Reading antibody mutants against a nucleotidyltransferase family protein

The target is a nucleotidyltransferase family protein from Actinomycetes.

Target sequence: MPALAPRRSVEARALIEEHRDELEAVLRRYRASNARVFGSVVRGEATTTSDLDLLVELSEPLSLFELARLERDLSMILEVGVDVVPDSGLRHTVRARALAETVPL

Starting antibody Fv, numbered sequentially along each chain: VH: QVQLVQSGAEVKKPGASVKVSCKASGYTFTNYSINWVRQATGQGLEWMGWIYAYNGDTGYAQKFQGRVTMTRNTSISTAYMELSSLRSEDTAVYYCARDISPYRAGKFAYWGQGTTVTVSS VL: QSVLTQPPSVSAAPGQKVTISCSGSSSNIGRGRVSWYQQLPGTAPKLLIYDNNKRPSGIPDRFSGSKSGTSATLGITGLQTGDEADYYCGTLDLGDDVTVVFGGGTKLTVL

Computed backbone of the complex, before any changes:
């Protein structure tokens, strides 16, 4: 059975550290920079069905299908669902919390 | 309130082309893609492709590659889908649709009313 | 030939519960997030469920969704005659190209 939320956060970080160069190469291909983790993984609330939430900066907007490809490529490396949110895409209701809790990739 | 209003019904002969328009209102047009989905009578939904209103980039389903052209005019917040070399099996209702959010594809919360295209000799 | 497989029809009595299945593959339902659409006769599709189990504003909670592996399920409780419609699942296919794929549709009859 999947572990409690804190255990999931540790597993996610281990995968990121293991694959850091590959993740950074994918992000660079899409001109995404300043990648940071936020959401349930950072708060220790992640479950086995939780996605890894990444906040990124984009120098130019990506199409939704380009974002979907970026998410796909990151998810294949990490073997977990990845949601990529541009800084400009944060909803006002969650923006302050997201920015306050971010952890560099 | 988001609204997508499409051009009226078309009757075409085989070999002709059709261009359907989709005028958007109630949101920032350039922040989203417009998707085109068709449905033949008594049949299911068939995705045709997308256009990103920001820069005009497109992606087409392989079935329509070479016959479909999607464009947009940002000054009037309007997307277009043109299908050429029409055949009787292209008879369908054509819908434009927008995703629920600006950063995740494939979740069509807003639909135009549909444009019936009939291809008959 | 829809990419996602749904039963062609289901039926149940008013007040009952029905489920509609949607089967796909690792490149679509397995990696993607599932949406469900209701299409009443003569109308455009209407989004009922997105991201596997979320409801847009205005959709009552008697509509629910879930996903397991490469399959997804739409649940409808408290069936009403106004629920007679065609229901479609849809998702991204995240294979070589990123595309949108739909199921073939399920006709719900409320008897």
């Amino acid at each position: 059975m999947p572990a409690l939320a804190p255990r999931r956060s540790v597993e996610a970080r281990a995968l990121i550290e293991e694959h850091r160069d590959e993740l950074e190469a994918v992000l660079r291909r899409y001109r995404a920079s300043n990648a940071r983790v936020f959401g349930s993984v950072v708060r220790g609330e992640a479950t086995t069905t939780s996605d890894l939430d990444l906040l990124v900066e984009l120098s130019e907007p990506l199409s939704l299908f380009e974002l979907a490809r970026l998410e796909r490529d990151l998810s294949m490396i990490l073997e977990v669902g990845v949601d990529v949110v541009p800084d400009s895409g944060l909803r006002h209701t969650v923006r302050a919390r997201a920015l306050a809790e971010t952890v560099p990739l | 309130q988001v609204q997508l209003v499409q051009s009226g019904a078309e009757v075409k002969k085989p070999g002709a082309s059709v261009k359907v328009s989709c005028k958007a209102s109630g949101y920032t047009f350039t922040n989203y893609s417009i998707n085109w989905v068709r449905q033949a009578t008594g049949q299911g939904l068939e995705w045709m492709g997308w256009i990103y209103a920001y820069n005009g980039d497109t992606g087409y389903a392989q079935k329509f590659q070479g016959r479909v052209t999607m464009t947009r005019n940002t000054s009037i917040s309007t997307a277009y889908m043109e299908l050429s070399s029409l055949r009787s099996e292209d008879t369908a209702v054509y819908y434009c649709a927008r995703d629920i959010s600006p950063y995740r594809a494939g979740k069509f919360a807003y639909w135009g009313q549909g444009t019936t295209v009939t291809v008959s000799s | 030939q829809s990419v996602l497989t749904q039963p062609p029809s289901v039926s149940a009595a008013p007040g009952q519960k029905v489920t509609i299945s949607c089967s796909g593959s690792s490149s679509n339902i397995g990696r993607g997030r599932v949406s469900w659409y209701q299409q009443l006769p003569g109308t455009a599709p209407k989004l009922l469920i997105y991201d596997n189990n979320k409801r847009p504003s205005g959709i009552p909670d008697r509509f629910s969704g879930s996903k397991s592996g490469t399959s997804a399920t739409l649940g409808i409780t408290g069936l009403q005659t106004g629920d007679e419609a065609d229901y479609y699942c849809g998702t991204l296919d995240l294979g070589d190209d990123v595309t949108v794929v739909f199921g073939g549709g399920t006709k719900l009859t409320v008897l």

All structures and binding outcomes here are computed predictions, and none has been measured.

Q: Light-chain L94 rests against target R72, and the backbone of light-chain D96 hydrogen-bonds to the same arginine. Is light-chain L94F/D96E predicted to bind more tightly than the starting design, our first incumbent?

A: No, predicted binding is weaker. The mutant cannot be placed reliably on the target, so its contacts offer no explanation, and neither mutation can be blamed alone.

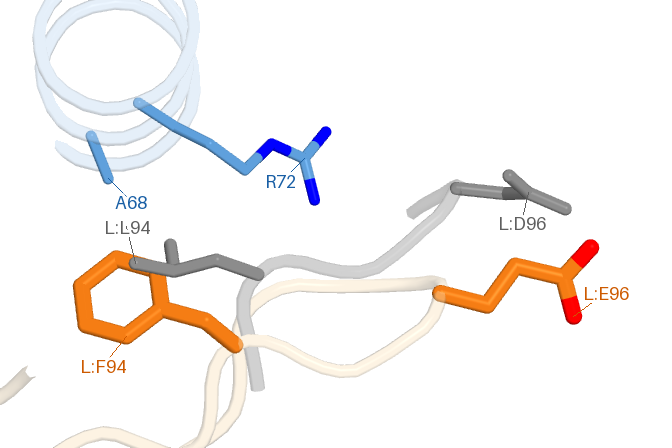
Light-chain L94F/D96E, with old side chains in gray, new ones in orange, and target A68 and R72 in blue. Throughout, dashed lines are the polar contacts of just the one model drawn; a bond that most other predictions lack is treated as absent in the text.

Q: Neither heavy-chain N55 nor light-chain V100 touches the target consistently. Does heavy-chain N55T/light-chain V100I make a better, worse or equivalent predicted binder?

A: A worse one in the prediction, and its position on the target is uncertain. Contacts do not explain the drop; an indirect effect on loop shape is possible.

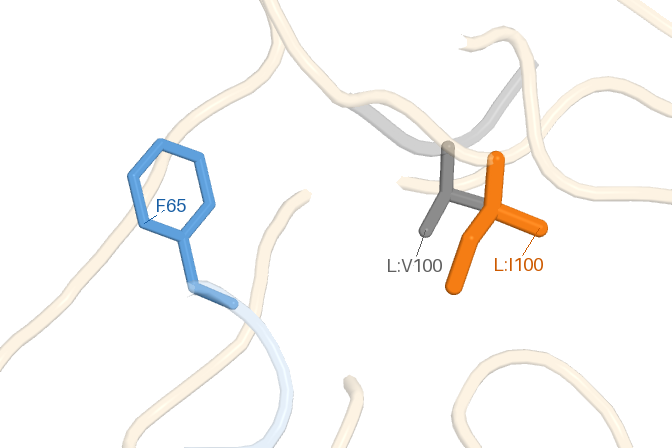
Light-chain V100I beside target F65.

Q: Light-chain L94 lies against target R72, and light-chain V98 against target F65. Can I order light-chain L94I/V98Y without expecting to lose binding?

A: No, binding is expected to drop, and no dependable complex emerges. Tyrosine may be too bulky for the valine's place, although the altered branching at light-chain 94 could also matter.

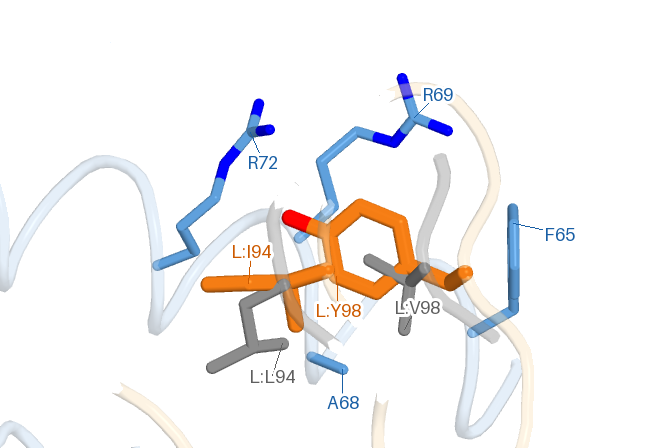
Light-chain L94I/V98Y with target F65, A68, R69 and R72.

Q: Heavy-chain Y54 hydrogen-bonds to target E60 and leans on target P61, while light-chain L94 meets target R72. Is heavy-chain Y54G/light-chain L94Y worth synthesizing for tighter binding?

A: No, it is predicted to bind worse. Its bound arrangement is unresolved, but glycine can supply neither the ring nor the hydroxyl of tyrosine, a plausible cost. This pair cannot tell us what light-chain L94Y does alone.

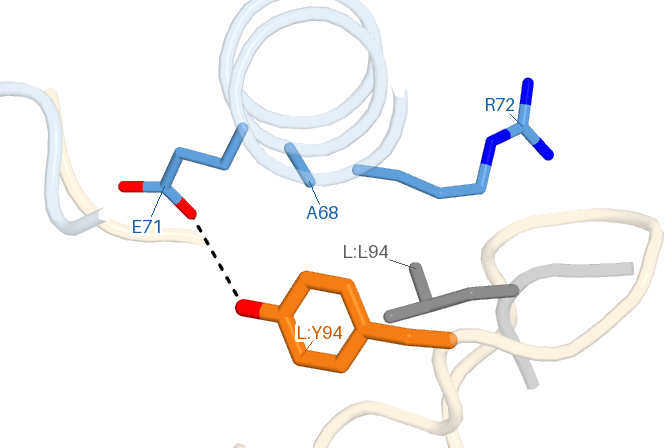
Light-chain L94Y with target A68, E71 and R72.

Q: Heavy-chain Y54K/light-chain R31S replaces that same tyrosine at target E60 and P61, plus an arginine that grazes target M76. Does it bind more tightly than the incumbent in the prediction?

A: No, it is predicted to bind less tightly, with no trustworthy placement. Lysine might seem a natural partner for target E60, but an opposite charge may not make up for a ring lying against proline. The light-chain mutation could share the blame.

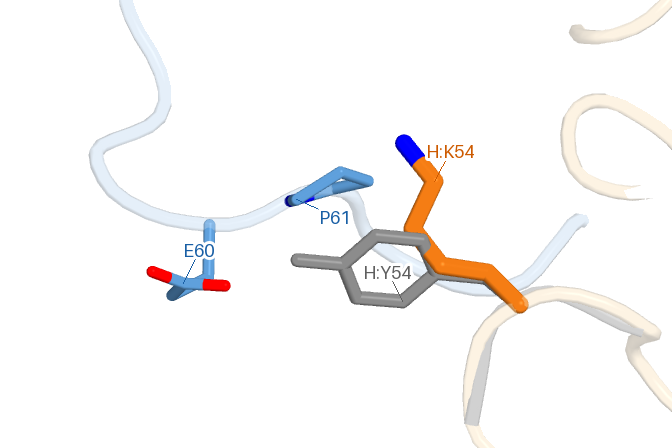
Heavy-chain Y54K, overlaid on the earlier design's pose, with target E60 and P61.

Q: Light-chain L92 only brushes target A68, and light-chain V98 contacts target F65. Does light-chain L92I/V98I raise, lower or preserve predicted binding?

A: It roughly preserves predicted binding, and the incumbent stays. Light-chain I92 still just reaches target A68, while light-chain I98 now meets target A68 and R72 as well as F65. These conservative hydrophobic swaps seem tolerated, but the added contacts bring no clear gain.

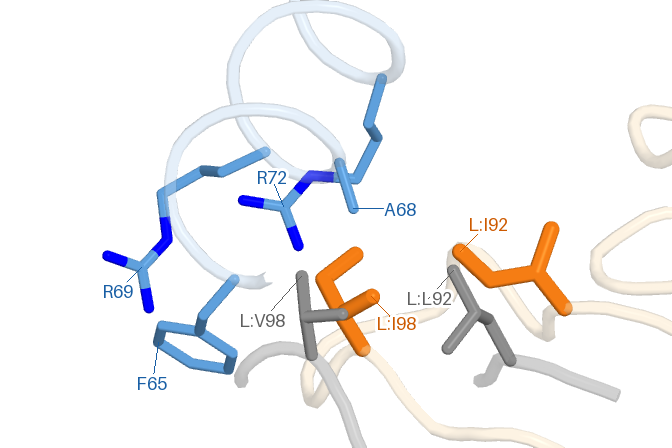
Light-chain L92I/V98I with target F65, A68, R69 and R72.

Q: Heavy-chain Y54E/light-chain V98Y changes the tyrosine at target E60 and P61 and the valine at target F65. Is this mutant modelled to bind more tightly than the incumbent?

A: No, modelled binding is weaker, and the docking is too uncertain to read. Glutamate could be repelled by target E60. Every replacement of heavy-chain Y54 has now come with a loss, as have both uses of light-chain V98Y, though always alongside another mutation.

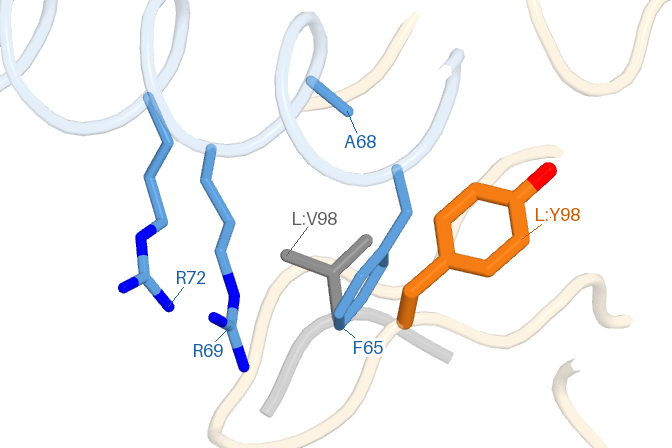
Light-chain V98Y with target F65, A68, R69 and R72.

Q: Heavy-chain W50 lies across target S63 and F65, whereas light-chain T99 has no lasting contact. Is heavy-chain W50V/light-chain T99W a better, worse or equivalent predicted binder?

A: A worse predicted binder, without a well-defined complex. Valine probably cannot cover the surface that the broad indole ring covers, and a new tryptophan might also disturb the light-chain loop.

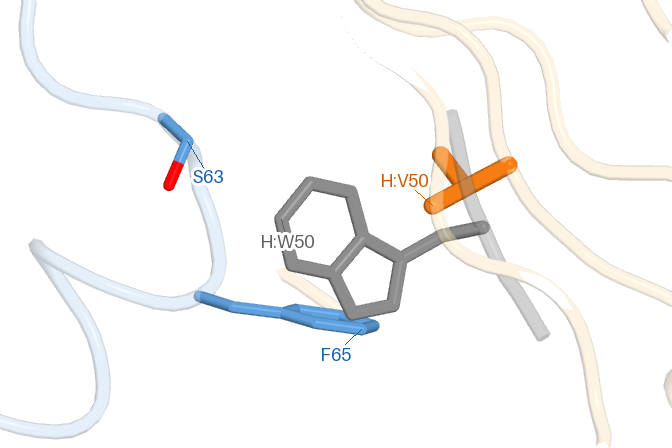
Heavy-chain W50V with target S63 and F65.

Q: Light-chain R33 forms salt bridges with target D51 and D83, and the backbone of light-chain G95 hydrogen-bonds to target R72. Can I order light-chain R33Q/G95I without expecting to lose binding?

A: Yes, predicted binding holds about steady, though the starting design remains the incumbent. Neither new residue keeps a regular contact, but light-chain D97 gains a salt bridge with target R69, which may offset the losses.

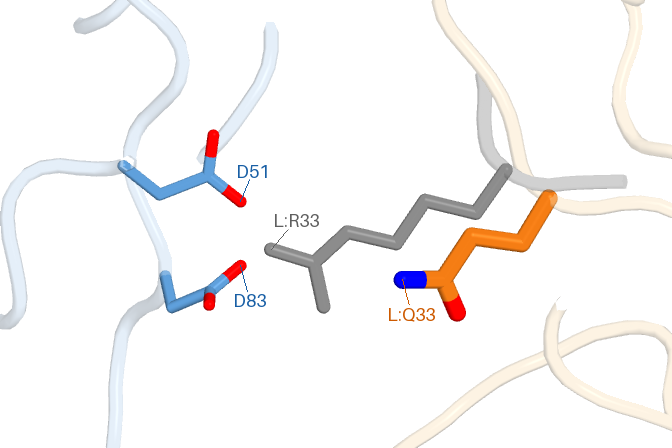
Light-chain R33Q with target D51 and D83.

Q: Heavy-chain S33 skims target L64, and heavy-chain D57 sits near target E66, another negative charge. Is heavy-chain S33T/D57L worth synthesizing for tighter binding?

A: Yes, likely so: predicted binding improves, and this mutant becomes the incumbent. Heavy-chain T33 makes fuller contact with target L64, and heavy-chain L57 rests along target E66. Relief of charge repulsion and threonine's extra methyl group may both contribute.

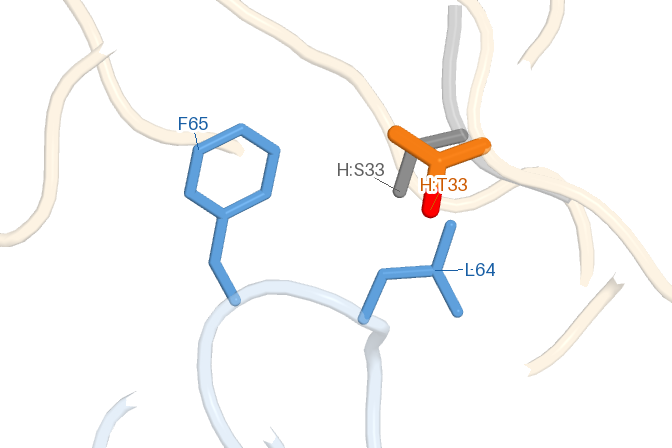
Heavy-chain S33T with target L64 and F65.

Q: In the new incumbent, heavy-chain R104 forms a salt bridge with target D83, and light-chain D96 makes only glancing contact with target R72. Is heavy-chain R104I/light-chain D96Y predicted to bind more tightly?

A: No, far less tightly in the prediction, and its placement is unreliable. Isoleucine cannot pair with aspartate, so the missing salt bridge is a likely cause, though the light-chain tyrosine may add to the damage.

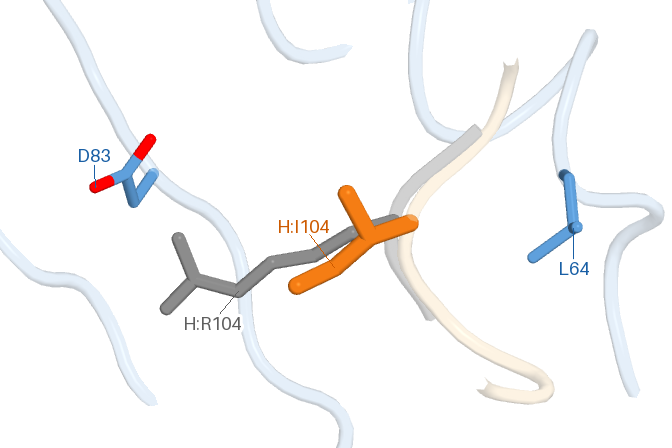
Heavy-chain R104I with target L64 and D83.

Q: Heavy-chain N35 lightly touches target F65, while heavy-chain Y103 nestles against target L67, P86 and G89. Does heavy-chain N35D/Y103S raise, lower or preserve predicted binding?

A: It lowers predicted binding sharply, leaving no credible bound structure. Serine gives up a large aromatic surface, and aspartate would put a charge beside a hydrophobic ring. Either could account for the result.

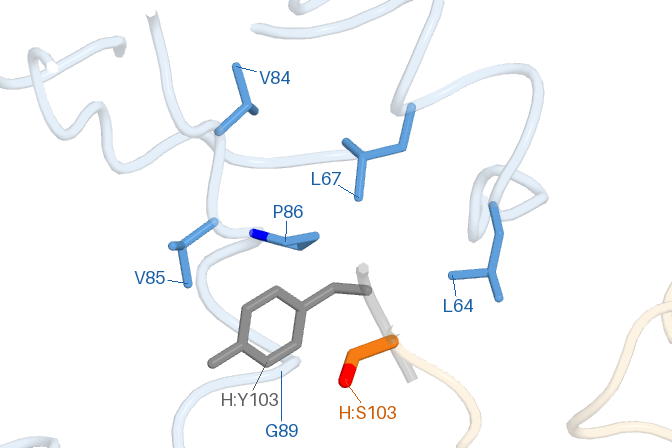
Heavy-chain Y103S with target residues including L64, L67, P86 and G89.

Q: Heavy-chain T33 contacts target L64, and light-chain L94 contacts target R72. Is heavy-chain T33D/light-chain L94Y predicted to bind more tightly than the incumbent?

A: Yes, predicted binding is far tighter, and both mutations carry forward. Heavy-chain D33 sits against target S63 and hydrogen-bonds to the backbone of target L64, while light-chain Y94 lies along target R72. Target L64 begins a helix, where exposed backbone NH groups suit a carboxylate, which may explain part of the gain.

Elsewhere, heavy-chain N35 closes on target F65 and light-chain D97 pairs with target R69, while light-chain R33 releases target D51 and light-chain V98 leaves target F65. Neither mutation is isolated, but the result suggests that heavy-chain Y54G was the liability in its earlier pairing with light-chain L94Y.

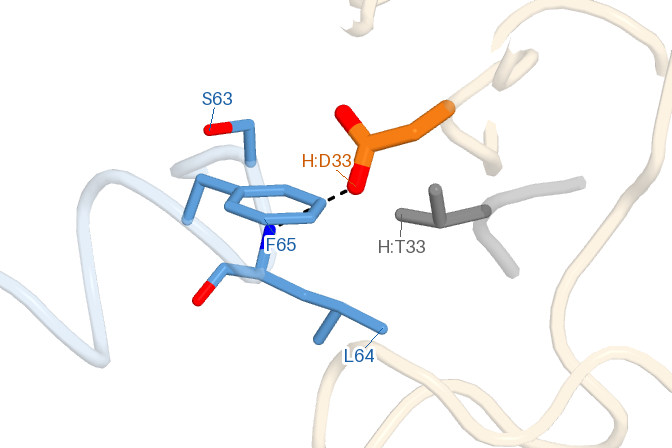
Heavy-chain T33D with target S63, L64 and F65.

Q: Heavy-chain L57 rests on target E66, and light-chain R31 now hydrogen-bonds to the backbone of target V82. Is heavy-chain L57E/light-chain R31G a better, worse or equivalent predicted binder?

A: A far worse predicted binder. Heavy-chain E57 returns a negative charge to the neighborhood of target E66, and light-chain G31 makes no consistent contact. Among other shifts, heavy-chain Y54 loses its hydrogen bond to target E60, although light-chain R33 regains target D51. Repulsion would fit the earlier gain with heavy-chain D57L, but the lost hydrogen bonds may matter too.

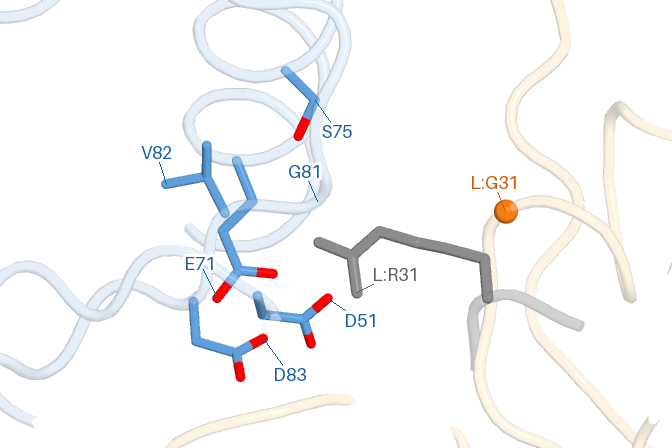
Light-chain R31G with target residues including E71, S75, V82 and D83.

Q: Heavy-chain Y103 now lies against target G89, and light-chain L92 grazes target F65 and A68. Can I order heavy-chain Y103F/light-chain L92K without expecting to lose binding?

A: No, computed binding drops. Heavy-chain F103 keeps the contact with target G89, light-chain K92 meets target A68, and light-chain Y94 gains a hydrogen bond to target E71. However, heavy-chain R104 loses the salt bridge it makes with E71 in the incumbent. That loss, the missing hydroxyl or a lysine charge beside nonpolar residues could outweigh the gains.

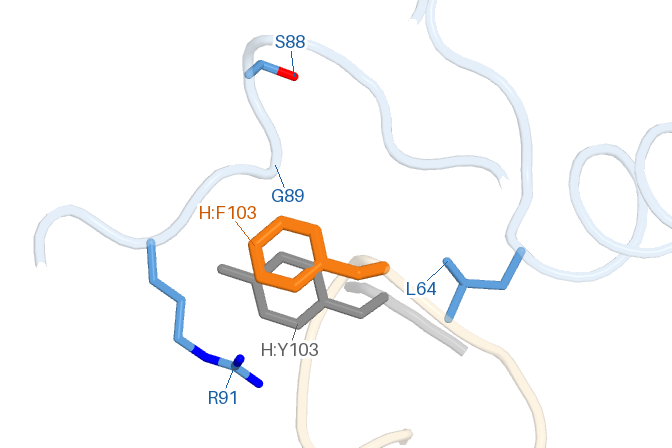
Heavy-chain Y103F with target L64, S88, G89 and R91.

Q: Heavy-chain S101 and P102 each make only marginal contact with target L64. Is heavy-chain S101D/P102R worth synthesizing for tighter binding?

A: Yes, it is predicted to bind better and becomes the incumbent. Both new residues still only brush target L64, while light-chain Y94 adds a contact with target A68. Contacts at the mutated positions do not explain the gain; a change in loop shape is one possibility.

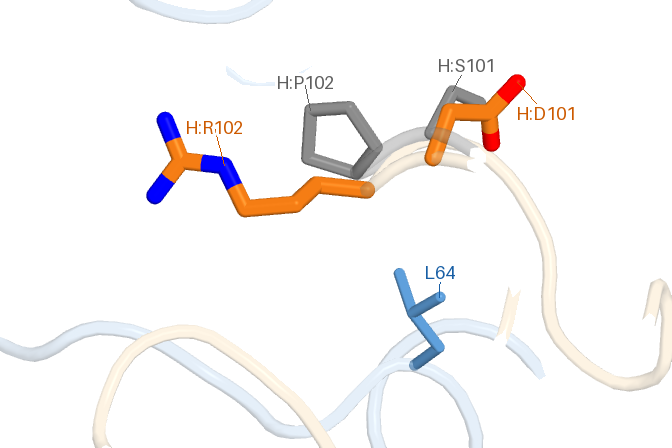
Heavy-chain S101D/P102R with target L64.

This last incumbent is the best design overall, with a confidently modelled interface and far better predicted binding than the start. It carries heavy-chain S33D/D57L/S101D/P102R and light-chain L94Y.

Final design: VH: QVQLVQSGAEVKKPGASVKVSCKASGYTFTNYDINWVRQATGQGLEWMGWIYAYNGLTGYAQKFQGRVTMTRNTSISTAYMELSSLRSEDTAVYYCARDIDRYRAGKFAYWGQGTTVTVSS VL: QSVLTQPPSVSAAPGQKVTISCSGSSSNIGRGRVSWYQQLPGTAPKLLIYDNNKRPSGIPDRFSGSKSGTSATLGITGLQTGDEADYYCGTLDYGDDVTVVFGGGTKLTVL

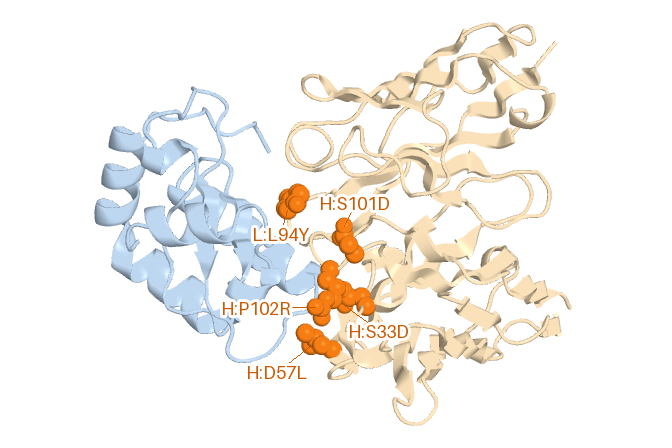
The whole final complex, with the target pale blue, the binder pale orange, and side chains that differ from the start as orange spheres.

The predictions favor a binder that covers target L64 and F65 and matches the charges around them. Heavy-chain W47, W50 and A105 and light-chain V100 supply nonpolar surface there, supported by heavy-chain N35 and D99. On the heavy chain, the favored choices are aspartate at 33 for the backbone of target L64, tyrosines at 52 and 54 along the target's E60 to S63 loop, uncharged leucine at 57 beside target E66, tyrosine at 103 against target G89, and arginine at 104 for target E71 and D83. Heavy-chain D101 and R102 are favored as a pair, for unclear reasons.

On the light chain, the favored arrangement has Y94 against target A68 and R72, the backbone at 95 and 96 bonded to target R72, D97 paired with target R69, and valine or isoleucine at 98. Light-chain R33 and G95 appear replaceable together, at least in the starting design.

The predictions argue against an acid at heavy-chain 57, removing the rings at heavy-chain 50, 54 or 103, giving up heavy-chain R104 or light-chain R31, and placing tyrosine at light-chain 98 or lysine at light-chain 92. Because every mutant pairs two mutations, each of these single-position preferences remains an inference.